Biochemist: The target is a phasin from Desulfatibacillum, possibly just one domain of it. What is the site like?

Structural biologist: It is a helical surface, rich in alanine and other nonpolar residues, with some polar and charged side chains among them. All structures and binding effects here are computed, not measured.

Biochemist: The target sequence is: MGNANQLNPQVNNALGVARDFTMCAKVVMVEGQGKAYQSAAQSVAIAVQDATDYLRNISTAAATAQGVAMAKILENVAEAGDYEPVFDKAKSMVEAAATLLTTVGNNGKTALSGFEPGNS

Our first template, the design that substitutions are made on and compared with, is this 65-residue minibinder: MSEEEALRALLERLEALERRRKRRRREIKEEGYFTDPDVEYFVDEQPQFDKVKDKLEEIEKILER

Folding the sequences together gives this model.
Amino acid sequence: MGNANQLNPQVNNALGVARDFTMCAKVVMVEGQGKAYQSAAQSVAIAVQDATDYLRNISTAAATAQGVAMAKILENVAEAGDYEPVFDKAKSMVEAAATLLTTVGNNGKTALSGFEPGNS
Amino acid sequence: MSEEEALRALLERLEALERRRKRRRREIKEEGYFTDPDVEYFVDEQPQFDKVKDKLEEIEKILER
Repeated sequence: MGNANQLNPQVNNALGVARDFTMCAKVVMVEGQGKAYQSAAQSVAIAVQDATDYLRNISTAAATAQGVAMAKILENVAEAGDYEPVFDKAKSMVEAAATLLTTVGNNGKTALSGFEPGNS
Repeated sequence: MSEEEALRALLERLEALERRRKRRRREIKEEGYFTDPDVEYFVDEQPQFDKVKDKLEEIEKILER
């Protein structure tokens, strides 16, 4: 129940930011600017990939947790109040992971600006 | 029941992903070319991960009842 199987707009936006950053970092690496920039871009891409993997796994865990909470409520409706908080907490958890990914991407962009070609 | 087993497997996978992330960040810092404050700031994302982990732990405690 709920939209656990559909990505909410915040999650979709975070994934789009990660994809756009990864593509930008690869283009700069291909252009062959100094070794320091290439190394920084590779490390930022890795960090973004890790955050993306985490967000996808957190989203699945949130959906599963909501399913477990629903099953427990259906087995004993008198306990609904004990398990209902899981639904909002799972949504908040996914939103926090999406914000984490966006933050990693934006911080990576800032870090790469310190290595930009021609700043010497 | 089956969903509970799936959730436990996902939680174990998340812990493994976090261990891998920490190891890769440590290796990157040990290479030494990331001493620029902007780069160091970028690789220090642990507080943001901790926020997500805290929410996951709250959910886990509720469901273990």

What does L56F do in the binder's third helix?

Structural biologist: It is predicted to bind much worse. Like leucine, the phenylalanine touches only the target's M93, while binder L7 and F42 each lose an alanine contact. The ring may disturb the fit, but these small shifts hardly explain so large a drop.

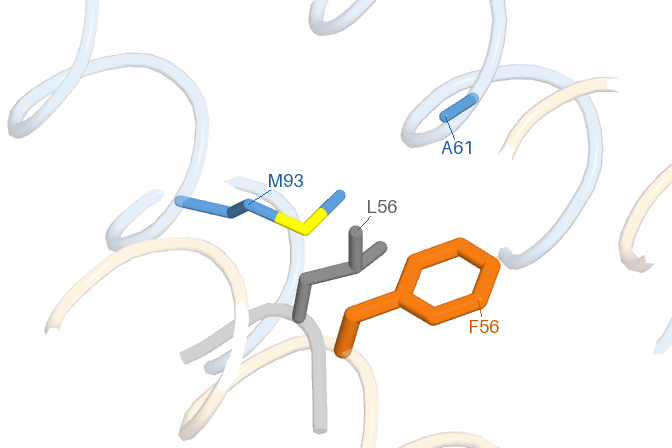
L56F near target A61 and M93, with the old side chain gray, the new one orange and target residues blue. These views use one predicted model apiece and draw its polar contacts as dashes; a bond that most other predictions lack is treated as absent in the text.

Biochemist: What about R13Q and L14W in the first helix, with R65Y at the C-terminus?

Structural biologist: This is a far poorer predicted binder, with no reliable placement on the target. In the template, R13 hydrogen-bonds to target N57, L14 lies against Y54, N57 and I58, and R65's backbone bonds to Y83. Tryptophan may be too bulky, though any of the three could be responsible.

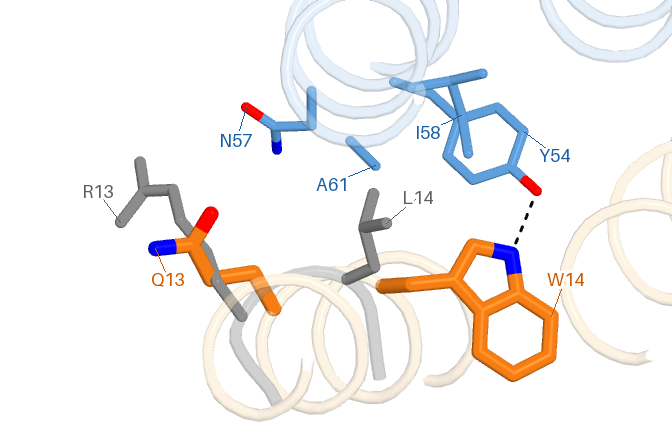
L14W and R13Q beside target Y54, N57, I58 and A61.

Biochemist: And V52I, in the third helix?

Structural biologist: It is predicted to impair binding. Isoleucine keeps valine's contacts with target Y54, I58, A96 and A97 and adds M93. Elsewhere, binder E4 loses its salt bridge to K72 and L7 leaves A61, which might outweigh that gain.

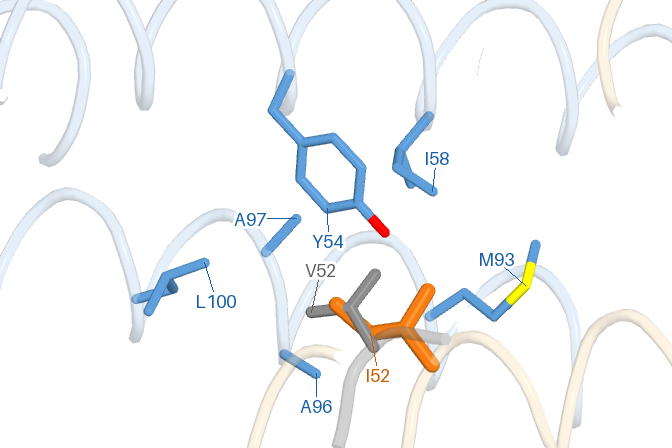
V52I among target Y54, I58, M93, A96, A97 and L100.

Biochemist: How do L14T, R25V and K55I fare together?

Structural biologist: They are predicted to improve binding, so this variant becomes the template. T14 gives up target I58 but keeps Y54 and hydrogen-bonds to N57. That asparagine also gains a bond to binder L10's backbone while losing the one to R13. I55 trades target A96 for K89 and keeps S92 and M93, a plausible home for a nonpolar side chain. Position 25 makes no lasting contact either way. The credit can't be divided among the three.

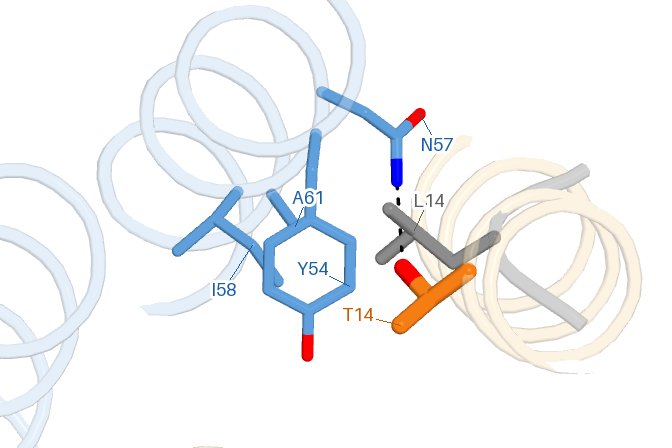
L14T with target Y54, N57, I58 and A61.

Biochemist: What happens with F42L in the second helix, plus L56F and L63I in the third?

Structural biologist: The variant is predicted to bind worse. F42 covered target V44, A47, N107, G108 and A111, whereas leucine only grazes that area. I63 retains A65 and V68 but loses A69 and V86. F56 adds I58 and A61, perhaps too little to compensate.

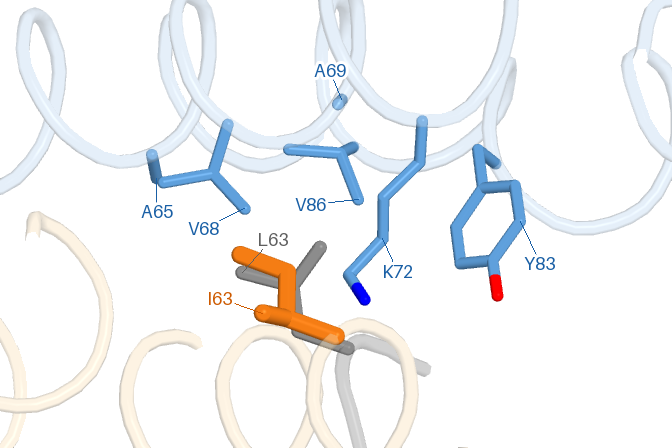
L63I near target A65, V68, A69, K72, Y83 and V86.

Biochemist: Take F34R, in the loop after the first helix.

Structural biologist: Predicted binding is greatly impaired. The phenylalanine rested on target A40, A111 and F115, a nonpolar patch ill-suited to a charge. Arginine finds no stable partner, and binder I28, E31 and Y33 lose contacts with S43 or S39, suggesting that the ring anchors this whole stretch.

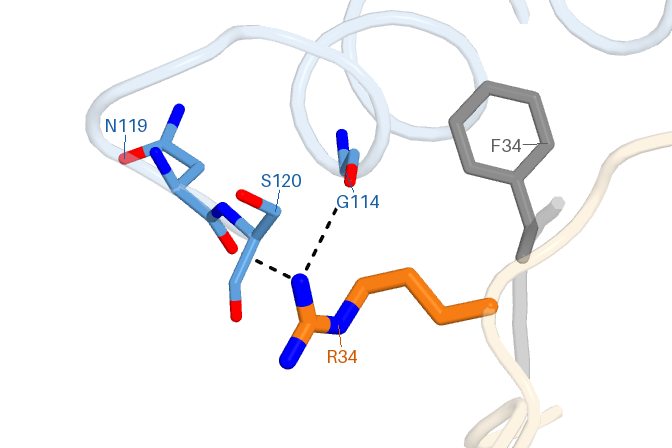
F34R near target G114, N119 and S120, with the old binder laid onto the new pose.

Biochemist: What does R24Y do in the first helix?

Structural biologist: It is predicted to bind far worse, and its position on the target becomes uncertain. R24 lay against target I46 and formed a salt bridge with D50. Tyrosine cannot supply that positive charge, which probably matters here.

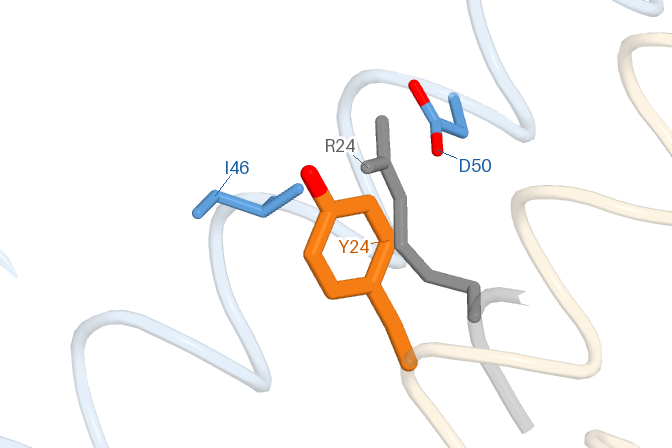
R24Y beside target I46 and D50.

Biochemist: Back in the loop, what about F34L?

Structural biologist: That gives a poorer predicted binder, though the drop is smaller than with arginine. Leucine holds on to target A40 and F115 but misses A111. Nonpolar character seems to do part of the job, and the ring's breadth the rest.

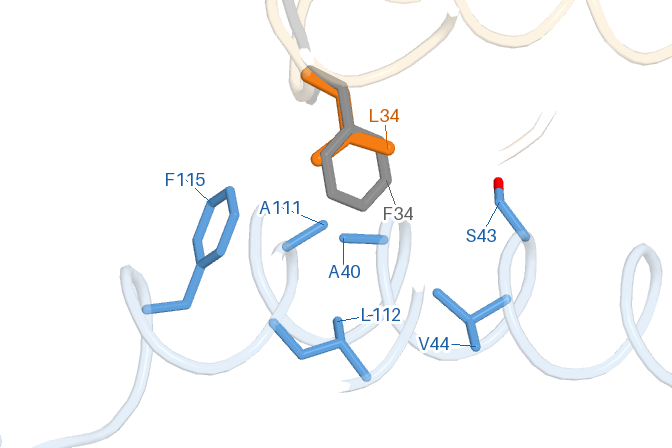
F34L among target A40, S43, V44, A111, L112 and F115.

Biochemist: And L17V, F42L and Q48H, one in each helix?

Structural biologist: Together they are predicted to impair binding severely. The shorter V17 keeps target Y54 but loses D53 and N57, and L42 again only skims the surface that phenylalanine covered. H48 keeps L100 and exchanges T99 for T103. Thinner packing is a likely cause, though no substitution is isolated.

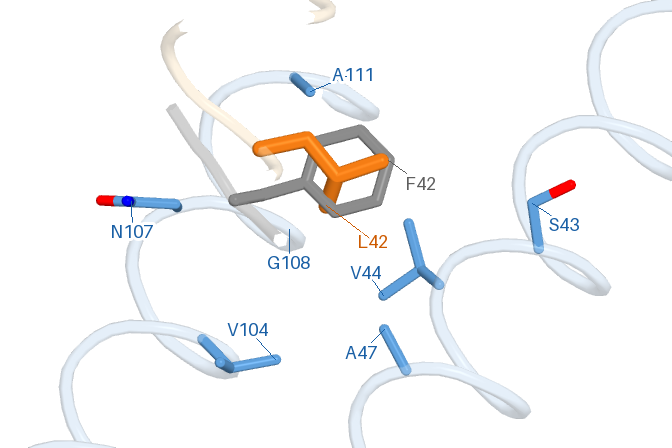
F42L with target S43, V44, A47, V104, N107, G108 and A111.

Biochemist: How does V39R fare in the second helix?

Structural biologist: It is a much poorer predicted binder. Neither side chain touches the target consistently, yet binder Y41 loses its backbone hydrogen bond to N107 and F42 loses A47. The effect may be indirect, through the helix's position.

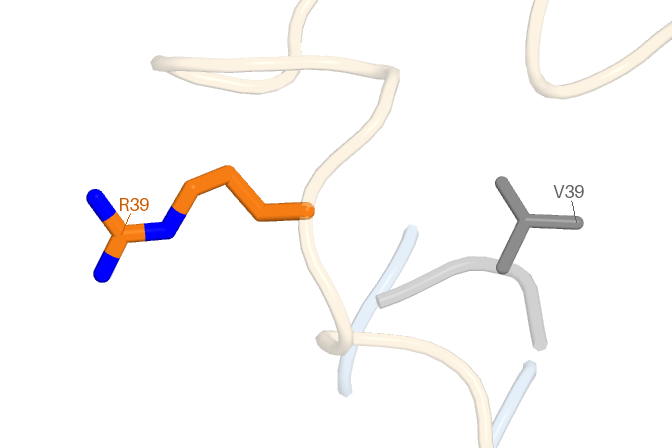
V39R, with the old binder laid onto the new pose and no target residue close enough to draw.

Biochemist: Suppose we combine K29A in the first helix, Y33G in the loop and F49K in the third helix.

Structural biologist: The variant is predicted to bind far worse, and no dependable complex emerges. K29 had no regular partner, but Y33 touched target A36, S39 and F115 and hydrogen-bonded to S39, while F49 met Y54 and L100. Removing both rings plausibly undermines two separate patches.

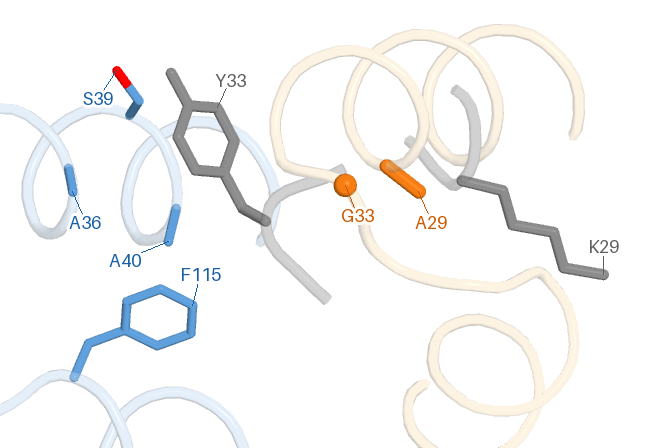
Y33G and K29A near target A36, S39, A40 and F115, with the variant laid onto the template's pose.

Biochemist: What about A6V, near the N-terminus?

Structural biologist: Predicted binding is essentially unchanged, and the template stays. Valine makes fuller contact with target T64, which alanine only brushed, but this brings no evident benefit.

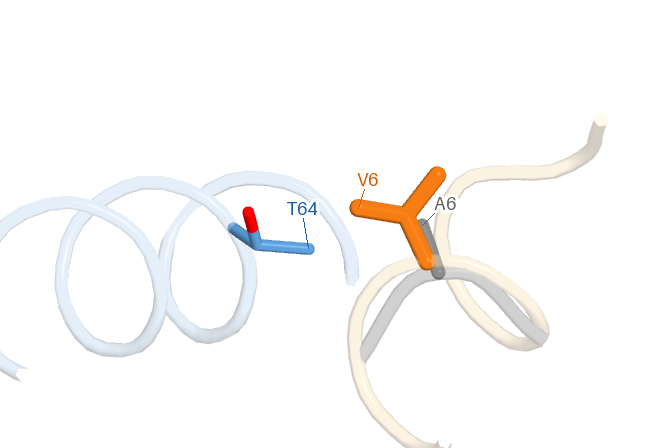
A6V beside target T64.

Biochemist: And F34I with V43R, in the second helix, and V52I?

Structural biologist: That combination is predicted to impair binding greatly. I34 retains only target A111, losing A40 and F115. R43 lacks even valine's faint contact with A47, and neighboring binder F42 loses V44 and A47. I52 drops M93 but keeps its other partners. I suspect the losses around binder positions 34 and 42, although the effects are entangled.

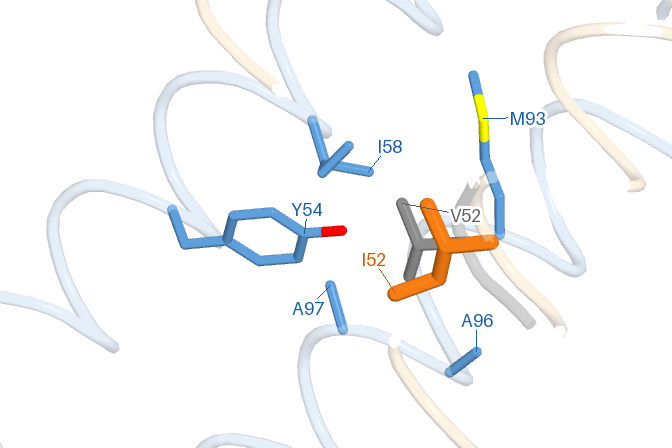
V52I with target Y54, I58, M93, A96 and A97.

Biochemist: What comes of R13P, F49Y and E45D, in the loop before the third helix?

Structural biologist: They yield a far poorer predicted binder. P13 scarcely reaches target N57, D45 keeps L100 but loses T103, and Y49 keeps Y54 but loses L100. Proline also tends to disrupt helices, which could explain why binder E3, E4 and L7 shift their contacts.

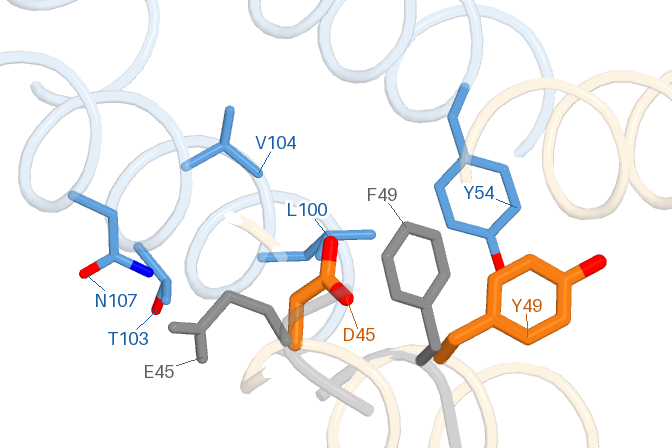
F49Y and E45D near target Y54, L100, T103, V104 and N107.

Biochemist: How about L10F, in the first helix?

Structural biologist: It is predicted to bind much worse. The ring still meets target T60 and A61, but the backbone hydrogen bond to N57 disappears, even as binder R13 regains one. E4 loses target V68 and L7 loses A61, so the extra bulk may displace the helix.

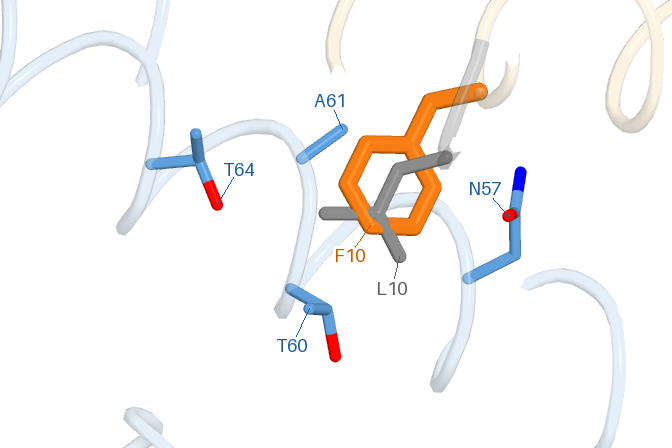
L10F against target N57, T60, A61 and T64.

Biochemist: Along that helix, what do R13K, R20F and E31L do?

Structural biologist: Predicted binding is sharply impaired. R20 formed salt bridges with target D50 and D53, whereas phenylalanine merely leans on D50. L31 cannot make glutamate's hydrogen bond to S43, and K13 only grazes N57 and T60. The lost polar pairings probably contribute, in unknown shares.

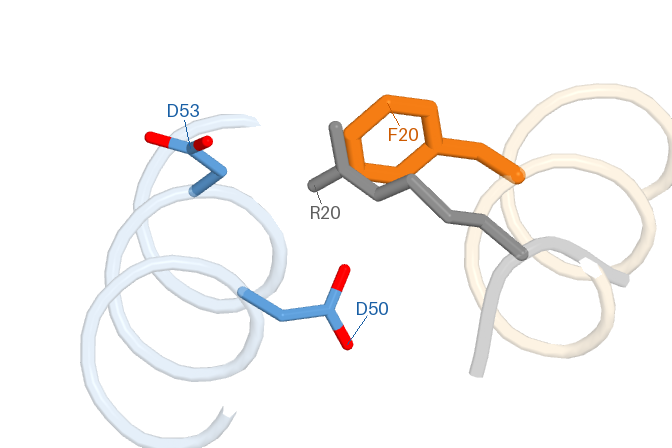
R20F beside target D50 and D53.

Biochemist: What does V52I do alone on the current template?

Structural biologist: Here it is predicted to improve binding, and it joins the template. Isoleucine touches the same target residues as valine: Y54, I58, M93, A96 and A97. Its extra carbon may fill that pocket more snugly. The same substitution was unfavorable before L14T, R25V and K55I, so context appears to matter, though the contacts don't settle why.

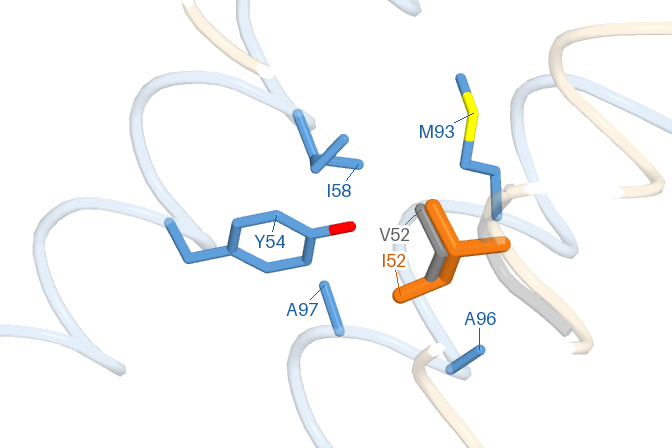
V52I surrounded by target Y54, I58, M93, A96 and A97.

Biochemist: And R21T in the first helix, with E45A and F49K?

Structural biologist: This variant is predicted to bind worse. Position 21 has no persistent contact before or after, and A45 picks up target L100 while binder Q46 loses it. K49 still reaches Y54 and L100, but a charged chain probably suits them less than a ring does. Its own effect isn't isolated.

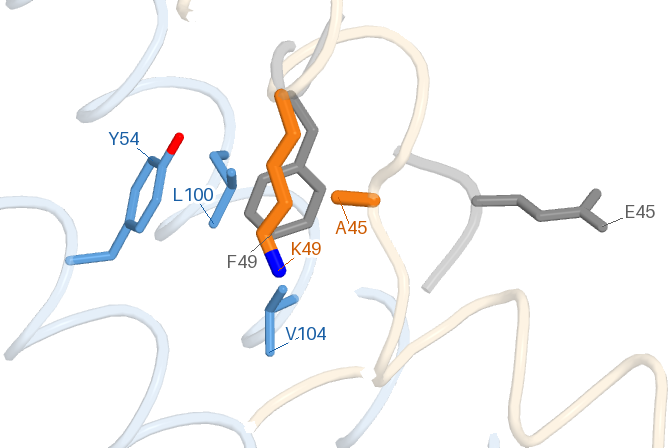
F49K and E45A near target Y54, L100 and V104.

Biochemist: Which design comes out best overall?

Structural biologist: The one carrying L14T, R25V, V52I and K55I. It is a better predicted binder than the starting design, with a confidently modelled interface. Its sequence is: MSEEEALRALLERTEALERRRKRRVREIKEEGYFTDPDVEYFVDEQPQFDKIKDILEEIEKILER

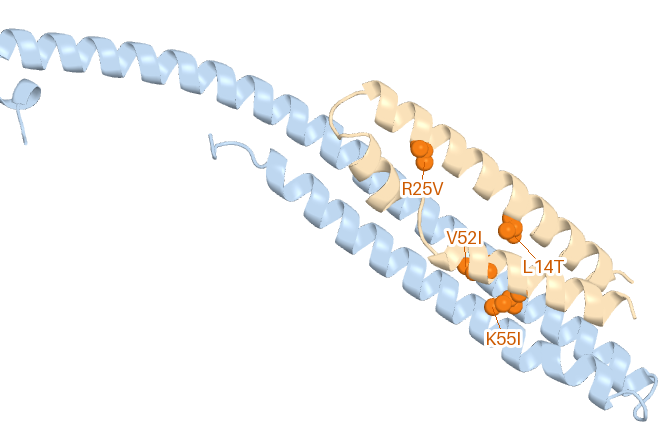
The final complex, with the target pale blue, the binder pale orange and side chains that differ from the start as orange spheres.

Biochemist: So what does this target want from a binder?

Structural biologist: The predictions favor aromatic rings at binder positions 34 and 42, covering the target's nonpolar surface around A40, V44, A111 and F115. They also support keeping Y33 and F49, although those changed only in combinations. Arginines at 24 and probably 20 suit the target's acidic D50 and D53.

Around target M93, they favor aliphatic side chains: leucine at binder position 56 and, in the final context, isoleucine at 52. Binder L10 suits target T60 and A61. T14, bonding to target N57, and I55 are supported only as part of a group.

They disfavor phenylalanine at binder positions 10 and 56, arginine at 34 or 39, and tyrosine at 24. Even a residue with no target contact can matter, and a substitution's predicted effect can reverse with the surrounding sequence.